# Side-chain swaps in a minibinder for glycine cleavage system H protein

The target is glycine cleavage system H protein.

Target sequence: MAKVGKYDLPDDLHHHKGHMWARLEGDILVVGLNDFAQQLAGEVSFVELPMEGDEVKQDEVVGTIETGKWVQKVCAPVAGAITEVNTELEDEATLINTDPYGDGWIFKMTISDKSEIGQLMQGEAAVEWLKKEIAEHEPK

Starting binder sequence: SGYTLEEMKRLALEAYEEFPLKAAFKKAKRLLFETPGLTEDEIERFFDYVERLFRASDDPDREKVLRALAEIRARSLERKRRRQ

All structures and binding outcomes here are computed predictions, not measurements.

## K22A/K26L

The starting binder is the first template, the design that variants are built on and compared with. Its Lys22 rests on target Met51 and forms a salt bridge with Asp54, while its Lys26 lies against target Glu48. What happens to binding if we go with K22A/K26L?

Prediction: It gets much weaker, so the template stays. The variant has no reliable placement on the target. Removing two positive charges beside acidic residues is a plausible cause, though neither swap can be singled out.

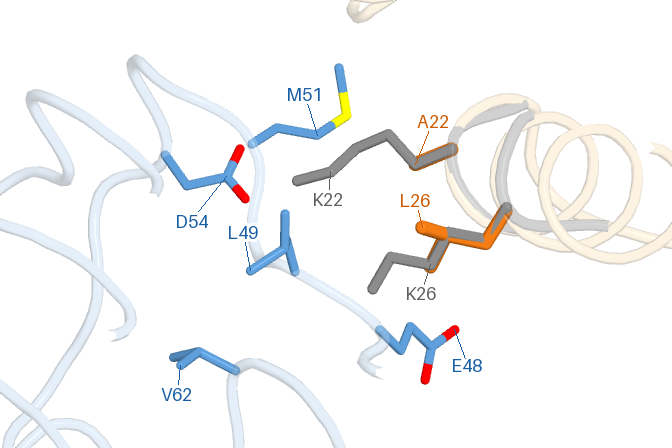
K22A/K26L laid onto the template's pose, with old side chains gray, new ones orange, and target Glu48, Met51 and Asp54 among the residues in blue. Throughout, dashed lines are the polar contacts of just the one model drawn; the text goes by what most predictions agree on, which may be fewer bonds.

## K26Y

Here only binder Lys26, which touches target Glu48, changes. True or false: K26Y strengthens binding to the target.

Prediction: True, modelled binding improves greatly, and this variant becomes the template. Tyr26 still meets target Glu48 and adds a hydrogen bond to the Leu49 backbone. A ring tipped with a hydroxyl probably suits this spot by supplying both packing and a polar anchor. Binder Lys29 also gains contacts, although binder Arg75 and Arg79 lose their salt bridges to target Glu90.

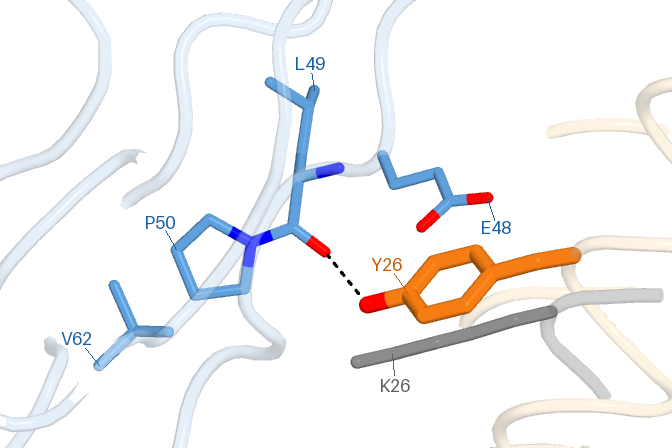
K26Y beside target Glu48, Leu49, Pro50 and Val62.

## R52E/I72L

Binder Arg52, in helix 3, has no lasting target contact, while Ile72, in helix 4, leans on target Glu90. If R52E/I72L were adopted, would it be worth keeping for binding purposes?

Prediction: Yes, binding is expected to improve, and both swaps enter the template. Glu52 has no steady partner either, and Leu72 only grazes Glu90. Binder Lys64 regains contact with target Met51, and binder Arg75 its bridge to Glu90, while some helix 2 contacts disappear. A shift in seating may explain the gain, but which swap causes it is unknown.

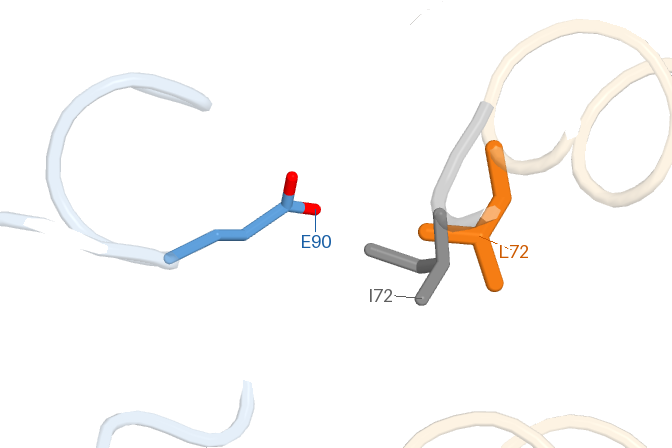
I72L beside target Glu90.

## K27A/K29A

In binder helix 2, Lys27 makes no regular contact, whereas Lys29 forms a salt bridge with target Glu90. Does the binder bind the target better with K27A/K29A?

Prediction: No, about the same, and the template is kept. Ala29 just brushes target Phe46, while binder Tyr26 and Phe33 gain packing against target Leu49 and Ser45, respectively. The lost bridge seems either dispensable or offset by this packing.

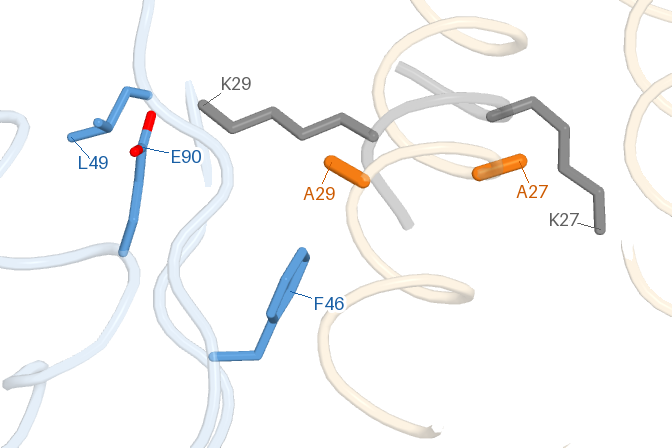
K27A/K29A with target Phe46, Leu49 and Glu90.

## A24V

Binder Ala24 sits in helix 2 without steadily touching the target. What happens to binding if we go with A24V?

Prediction: It gets weaker, and the swap is dropped. Val24 also stays off the target, and binder Arg79 gains packing against target Glu90, so the contacts do not explain the decline. Branched valine may fit the helix less well than alanine.

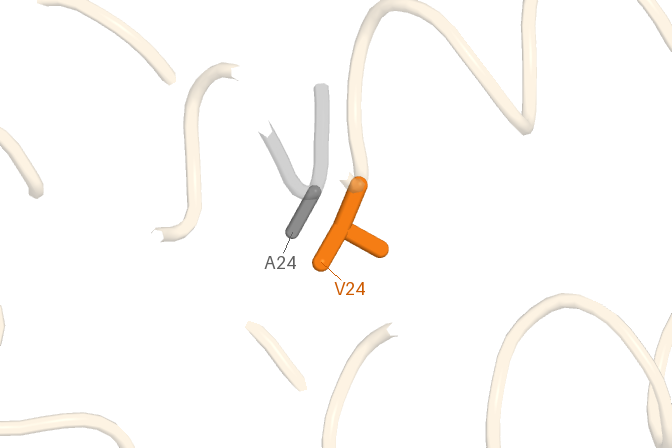
A24V, with no target residue near enough to be drawn.

## Y26I/R79Y

Binder Tyr26 hydrogen-bonds to the target backbone at Leu49 and Met51. Binder Arg79 bonds to the backbone of target Thr87 and pairs with Glu90 and Asp91. True or false: Y26I/R79Y strengthens binding.

Prediction: False; computed binding falls sharply, and the template stands. No dependable bound arrangement emerges. Isoleucine lacks a hydroxyl for backbone bonding and tyrosine lacks arginine's charge, so either swap could be responsible.

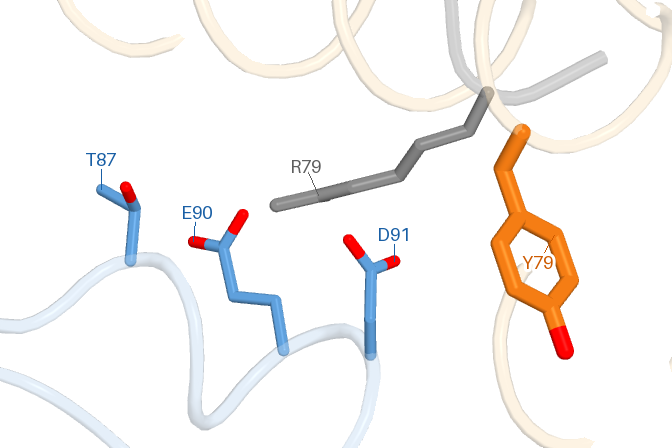
R79Y beside target Thr87, Glu90 and Asp91.

## F33S

Binder Phe33, in helix 2, lies against Phe46 on a target strand. Would F33S be worth keeping for binding purposes?

Prediction: No, binding is expected to decline, so the template keeps Phe33. Ser33 still reaches Phe46, but such a small side chain probably covers less of the aromatic surface than a ring does.

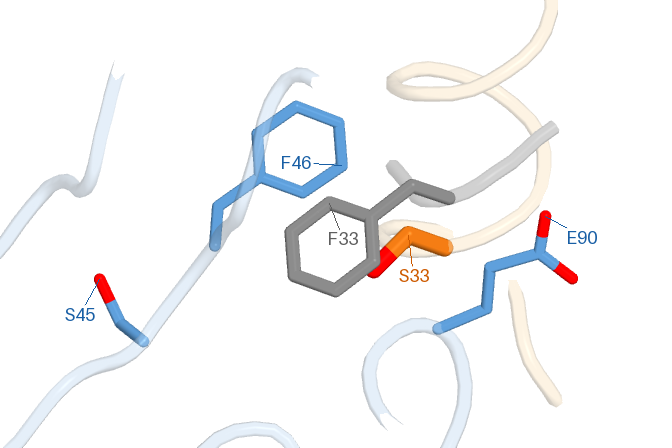
F33S with target Ser45, Phe46 and Glu90.

## F25V/R75Q

Binder Phe25 presses against target Met51, and binder Arg75 touches target Thr87 while pairing with Glu90. Does the binder bind better with F25V/R75Q?

Prediction: No, far worse, and neither swap is kept. The binder cannot be placed with confidence, so its new contacts are unknown. Less hydrophobic cover for Met51 and a missing charge beside Glu90 may both contribute.

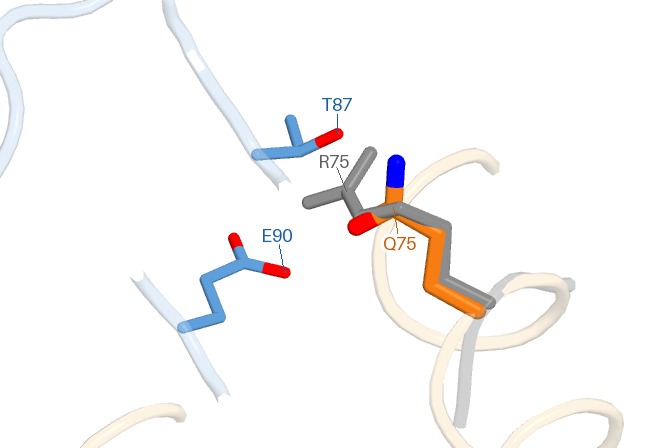
R75Q laid onto the template's pose, near target Thr87 and Glu90.

## A68S/R79H

In binder helix 4, Ala68 touches target Met51, and Arg79 engages target Thr87, Glu90 and Asp91. What happens to binding with A68S/R79H?

Prediction: It weakens greatly, leaving the template unchanged. Ser68 still meets Met51, but His79 hardly reaches Asp91, and binder Arg75 loses its bridge to Glu90. Shorter and mostly neutral, histidine probably serves this acidic patch poorly, though a polar serine beside methionine may also cost something.

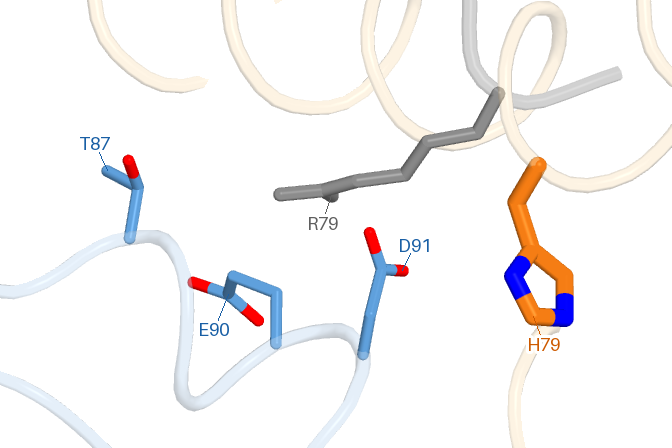
R79H beside target Thr87, Glu90 and Asp91.

## K64F/E71K

Binder Lys64 lies against target Met51 and Gly53 and bridges to Asp54. Binder Glu71 sits near the similarly charged target Glu52. True or false: K64F/E71K strengthens binding.

Prediction: False; modelled binding is much weaker, and the pair is discarded. There is no trustworthy pose to inspect. Reversing the charge at binder position 71 should ease repulsion, but losing the Asp54 bridge may outweigh any benefit.

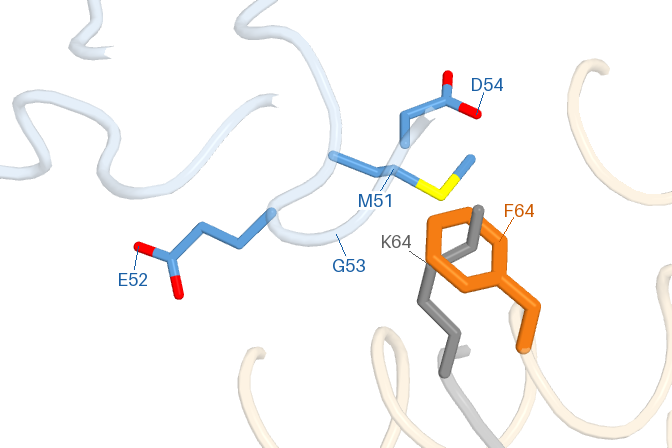
K64F with target Met51, Glu52, Gly53 and Asp54.

## L72M

Binder Leu72 makes only glancing contact with target Glu90. If L72M were adopted, would it be worth keeping?

Prediction: No, computed binding declines, and Leu72 stays. Met72 has no persistent target contact. Binder Lys29 shifts from target Glu90 toward Phe46 and Val47, and binder Lys64 leaves target Met51. The effect may be indirect, through the seating of the helices.

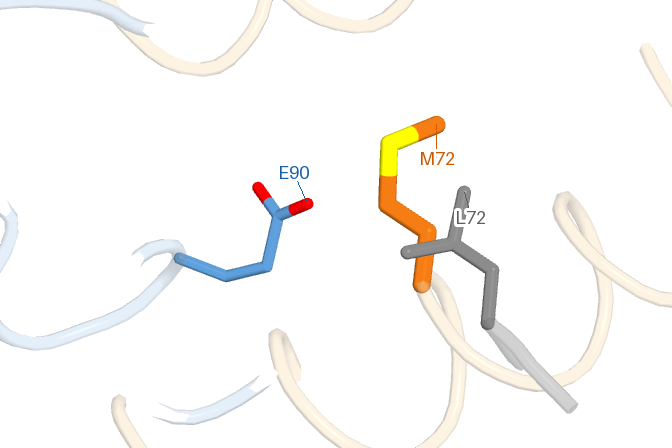
L72M near target Glu90.

## K29A/F33H

Binder Lys29 pairs with target Glu90, and binder Phe33 rests on target Phe46. Does the binder bind the target better with K29A/F33H?

Prediction: Yes, better, and this variant becomes the template. His33 keeps a ring against Phe46 and adds a hydrogen bond to the backbone of target Ser45, while Ala29 skims Phe46. Binder Tyr26 gains packing on target Leu49, and binder Arg79 loses its bridge to target Asp91. Since K27A/K29A changes little, the histidine is the likelier contributor, but it is not tested alone.

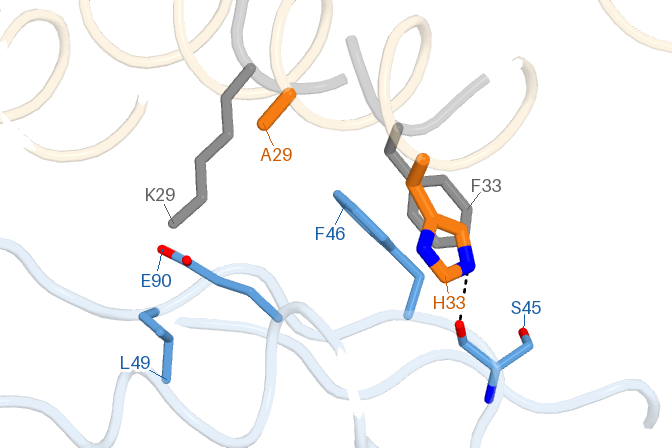
K29A/F33H with target Ser45, Phe46, Leu49 and Glu90.

## R30K/R75K

Binder Arg30 lies on target Phe46 and bridges to Glu48 and Glu66. Binder Arg75 touches target Thr87 and bridges to Glu90. What happens to binding if we go with R30K/R75K?

Prediction: It gets far weaker, so both arginines stay. Lys30 keeps Phe46 and Glu66 but loses Glu48, and Lys75 pairs with target Glu88 instead of Glu90. Binder Arg79 trades its bonds to Thr87 and Glu90 for a bridge to target Asp91. Charge is conserved, which suggests that arginine's reach and broad hydrogen-bonding group matter at one or both positions.

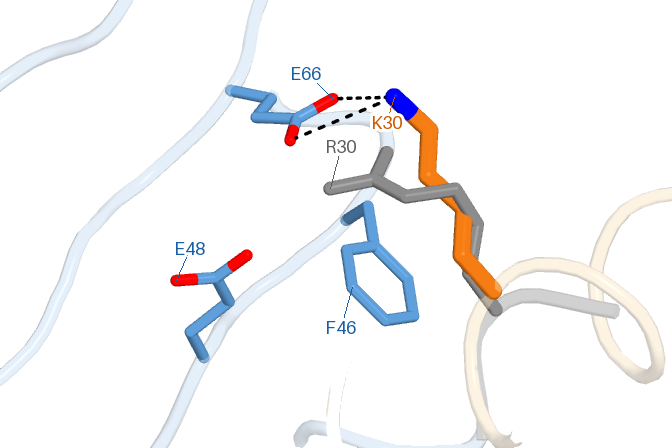
R30K beside target Phe46, Glu48 and Glu66.

## F25Y/E71G

Binder Phe25 covers target Met51, while binder Glu71 has no consistent partner in this template. True or false: F25Y/E71G strengthens binding.

Prediction: True, modelled binding improves, and both swaps join the template. Tyr25 stays on Met51, Gly71 makes no steady contact, and binder Leu72 now settles against target Glu90. These small changes do not clearly explain the gain. Removing a negative charge near an acidic surface may help, but the added hydroxyl could matter too.

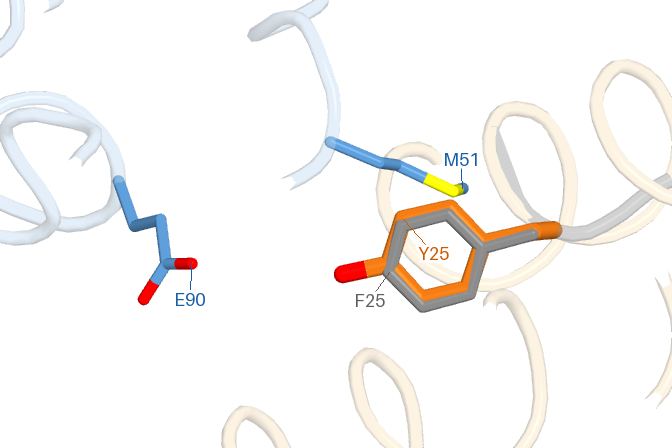
F25Y with target Met51 and Glu90.

## R30D/R83Y

Binder Arg30 engages target Phe46, Glu48 and Glu66, and binder Arg83, late in helix 4, pairs with target Asp91. Would R30D/R83Y be worth adopting for binding?

Prediction: No, binding is expected to drop steeply, and the template is retained. The variant finds no convincing position on the target. Both swaps remove a positive partner for target acids, and Asp30 probably repels the two glutamates as well.

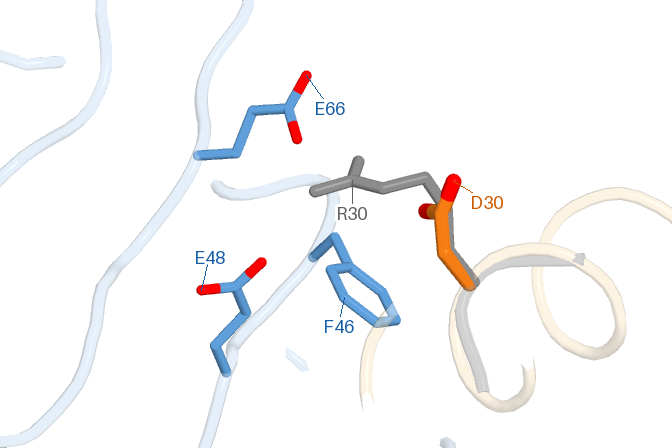
R30D laid onto the template's pose, near target Phe46, Glu48 and Glu66.

## R75Q/R79K

Binder Arg75 and Arg79 both contact target Thr87 and form salt bridges with Glu90. Does the binder bind better with R75Q/R79K?

Prediction: No, much worse, so the template stays. Gln75 hydrogen-bonds to the Thr87 backbone and Lys79 pairs with target Asp91, but neither bridges to Glu90. The new polar contacts apparently cannot replace the arginines' hold on that glutamate.

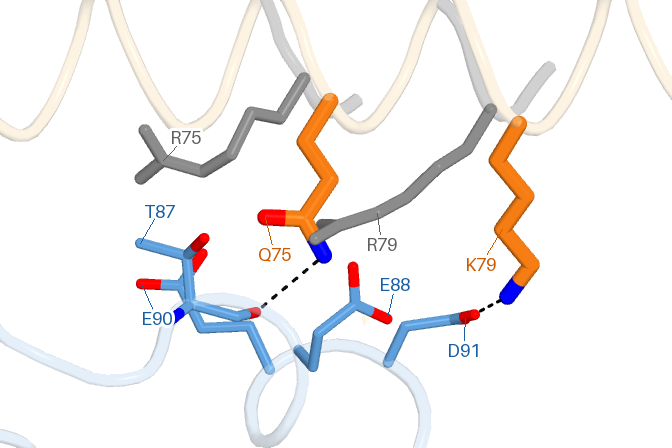
R75Q/R79K with target Thr87, Glu88, Glu90 and Asp91.

## K64L/R75Q

Binder Lys64 touches target Met51 and pairs with Asp54, while binder Arg75 touches target Thr87 and pairs with Glu90. What happens to binding with K64L/R75Q?

Prediction: It weakens greatly, and the variant is set aside. Leu64 fits against target Met51, Gly53 and Asp54, and Gln75 hydrogen-bonds to Thr87 and touches Glu90. Both salt bridges are gone, suggesting that neutral contact is a poor substitute for charge pairing here.

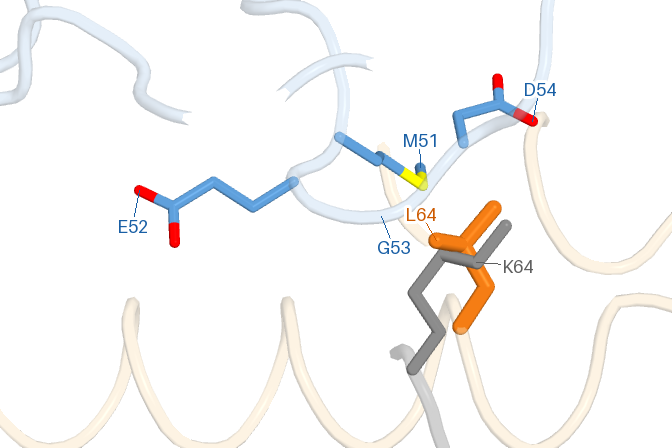
K64L beside target Met51, Glu52, Gly53 and Asp54.

## A68G/R79F

Binder Ala68 meets target Met51. Binder Arg79 bonds to the backbone of target Thr87, bridges to Glu90 and rests on Asp91. True or false: A68G/R79F strengthens binding.

Prediction: False; computed binding gets weaker, and the template holds. Gly68 loses Met51, and Phe79 lies against Glu90 and Asp91 without the arginine's polar bonds. Either loss could explain the decline, and glycine may also loosen the helix.

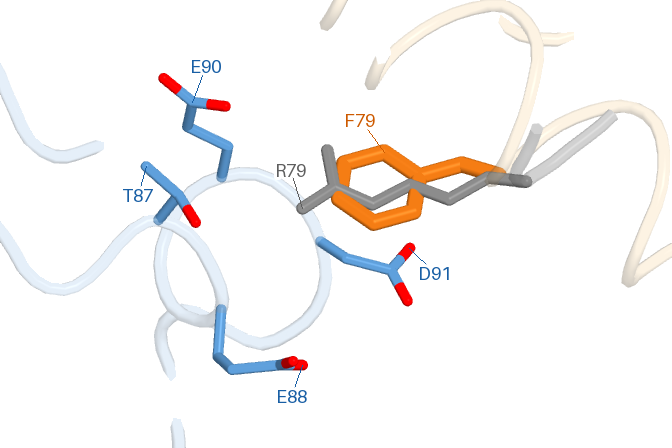
R79F with target Thr87, Glu88, Glu90 and Asp91.

## The resulting binder and what the target wants

The best design carries F25Y/K26Y/K29A/F33H/R52E/E71G/I72L. It is predicted to bind far better than the starting binder, with a confidently modelled interface.

Final sequence: SGYTLEEMKRLALEAYEEFPLKAAYYKAARLLHETPGLTEDEIERFFDYVEELFRASDDPDREKVLRALAGLRARSLERKRRRQ

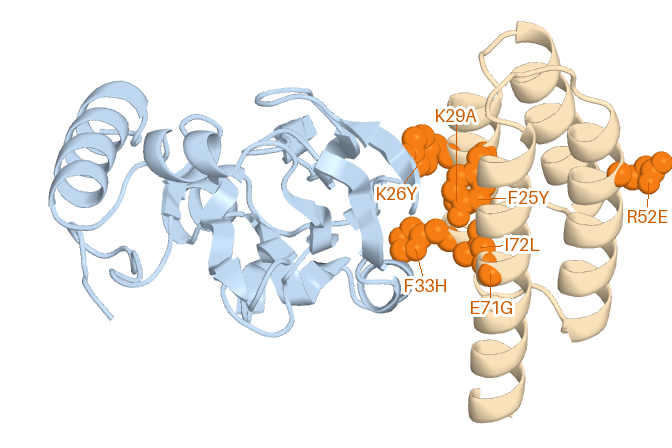
The final complex, with the target pale blue, the binder pale orange and side chains that differ from the start as orange spheres.

The predictions favor a binder whose helices 2 and 4 surround target Met51 with nonpolar surface, supplied by Tyr25, Val65, Ala68 and the stems of Lys22 and Lys64. They also favor rings that can hydrogen-bond to the target's backbone. Binder Tyr26, bonding to target Leu49, is the clearest case because it is tested alone. Binder His33 follows the same pattern at target Ser45 and Phe46.

Around these contacts, the predictions favor positive partners for the target's acids: lysines at binder positions 22 and 64 for Asp54, arginine at 30 for Glu48 and Glu66, and arginines at 75, 79 and 83 for Glu90 and Asp91. These positions change only in paired swaps, so their individual importance is uncertain.

The predictions disfavor neutralizing or reversing those charges, and even shortening Arg30 and Arg75 together to lysine. Serine at binder position 33, valine at 24 and methionine at 72 are also best avoided. Each weakens predicted binding on its own, the last two without steadily touching the target.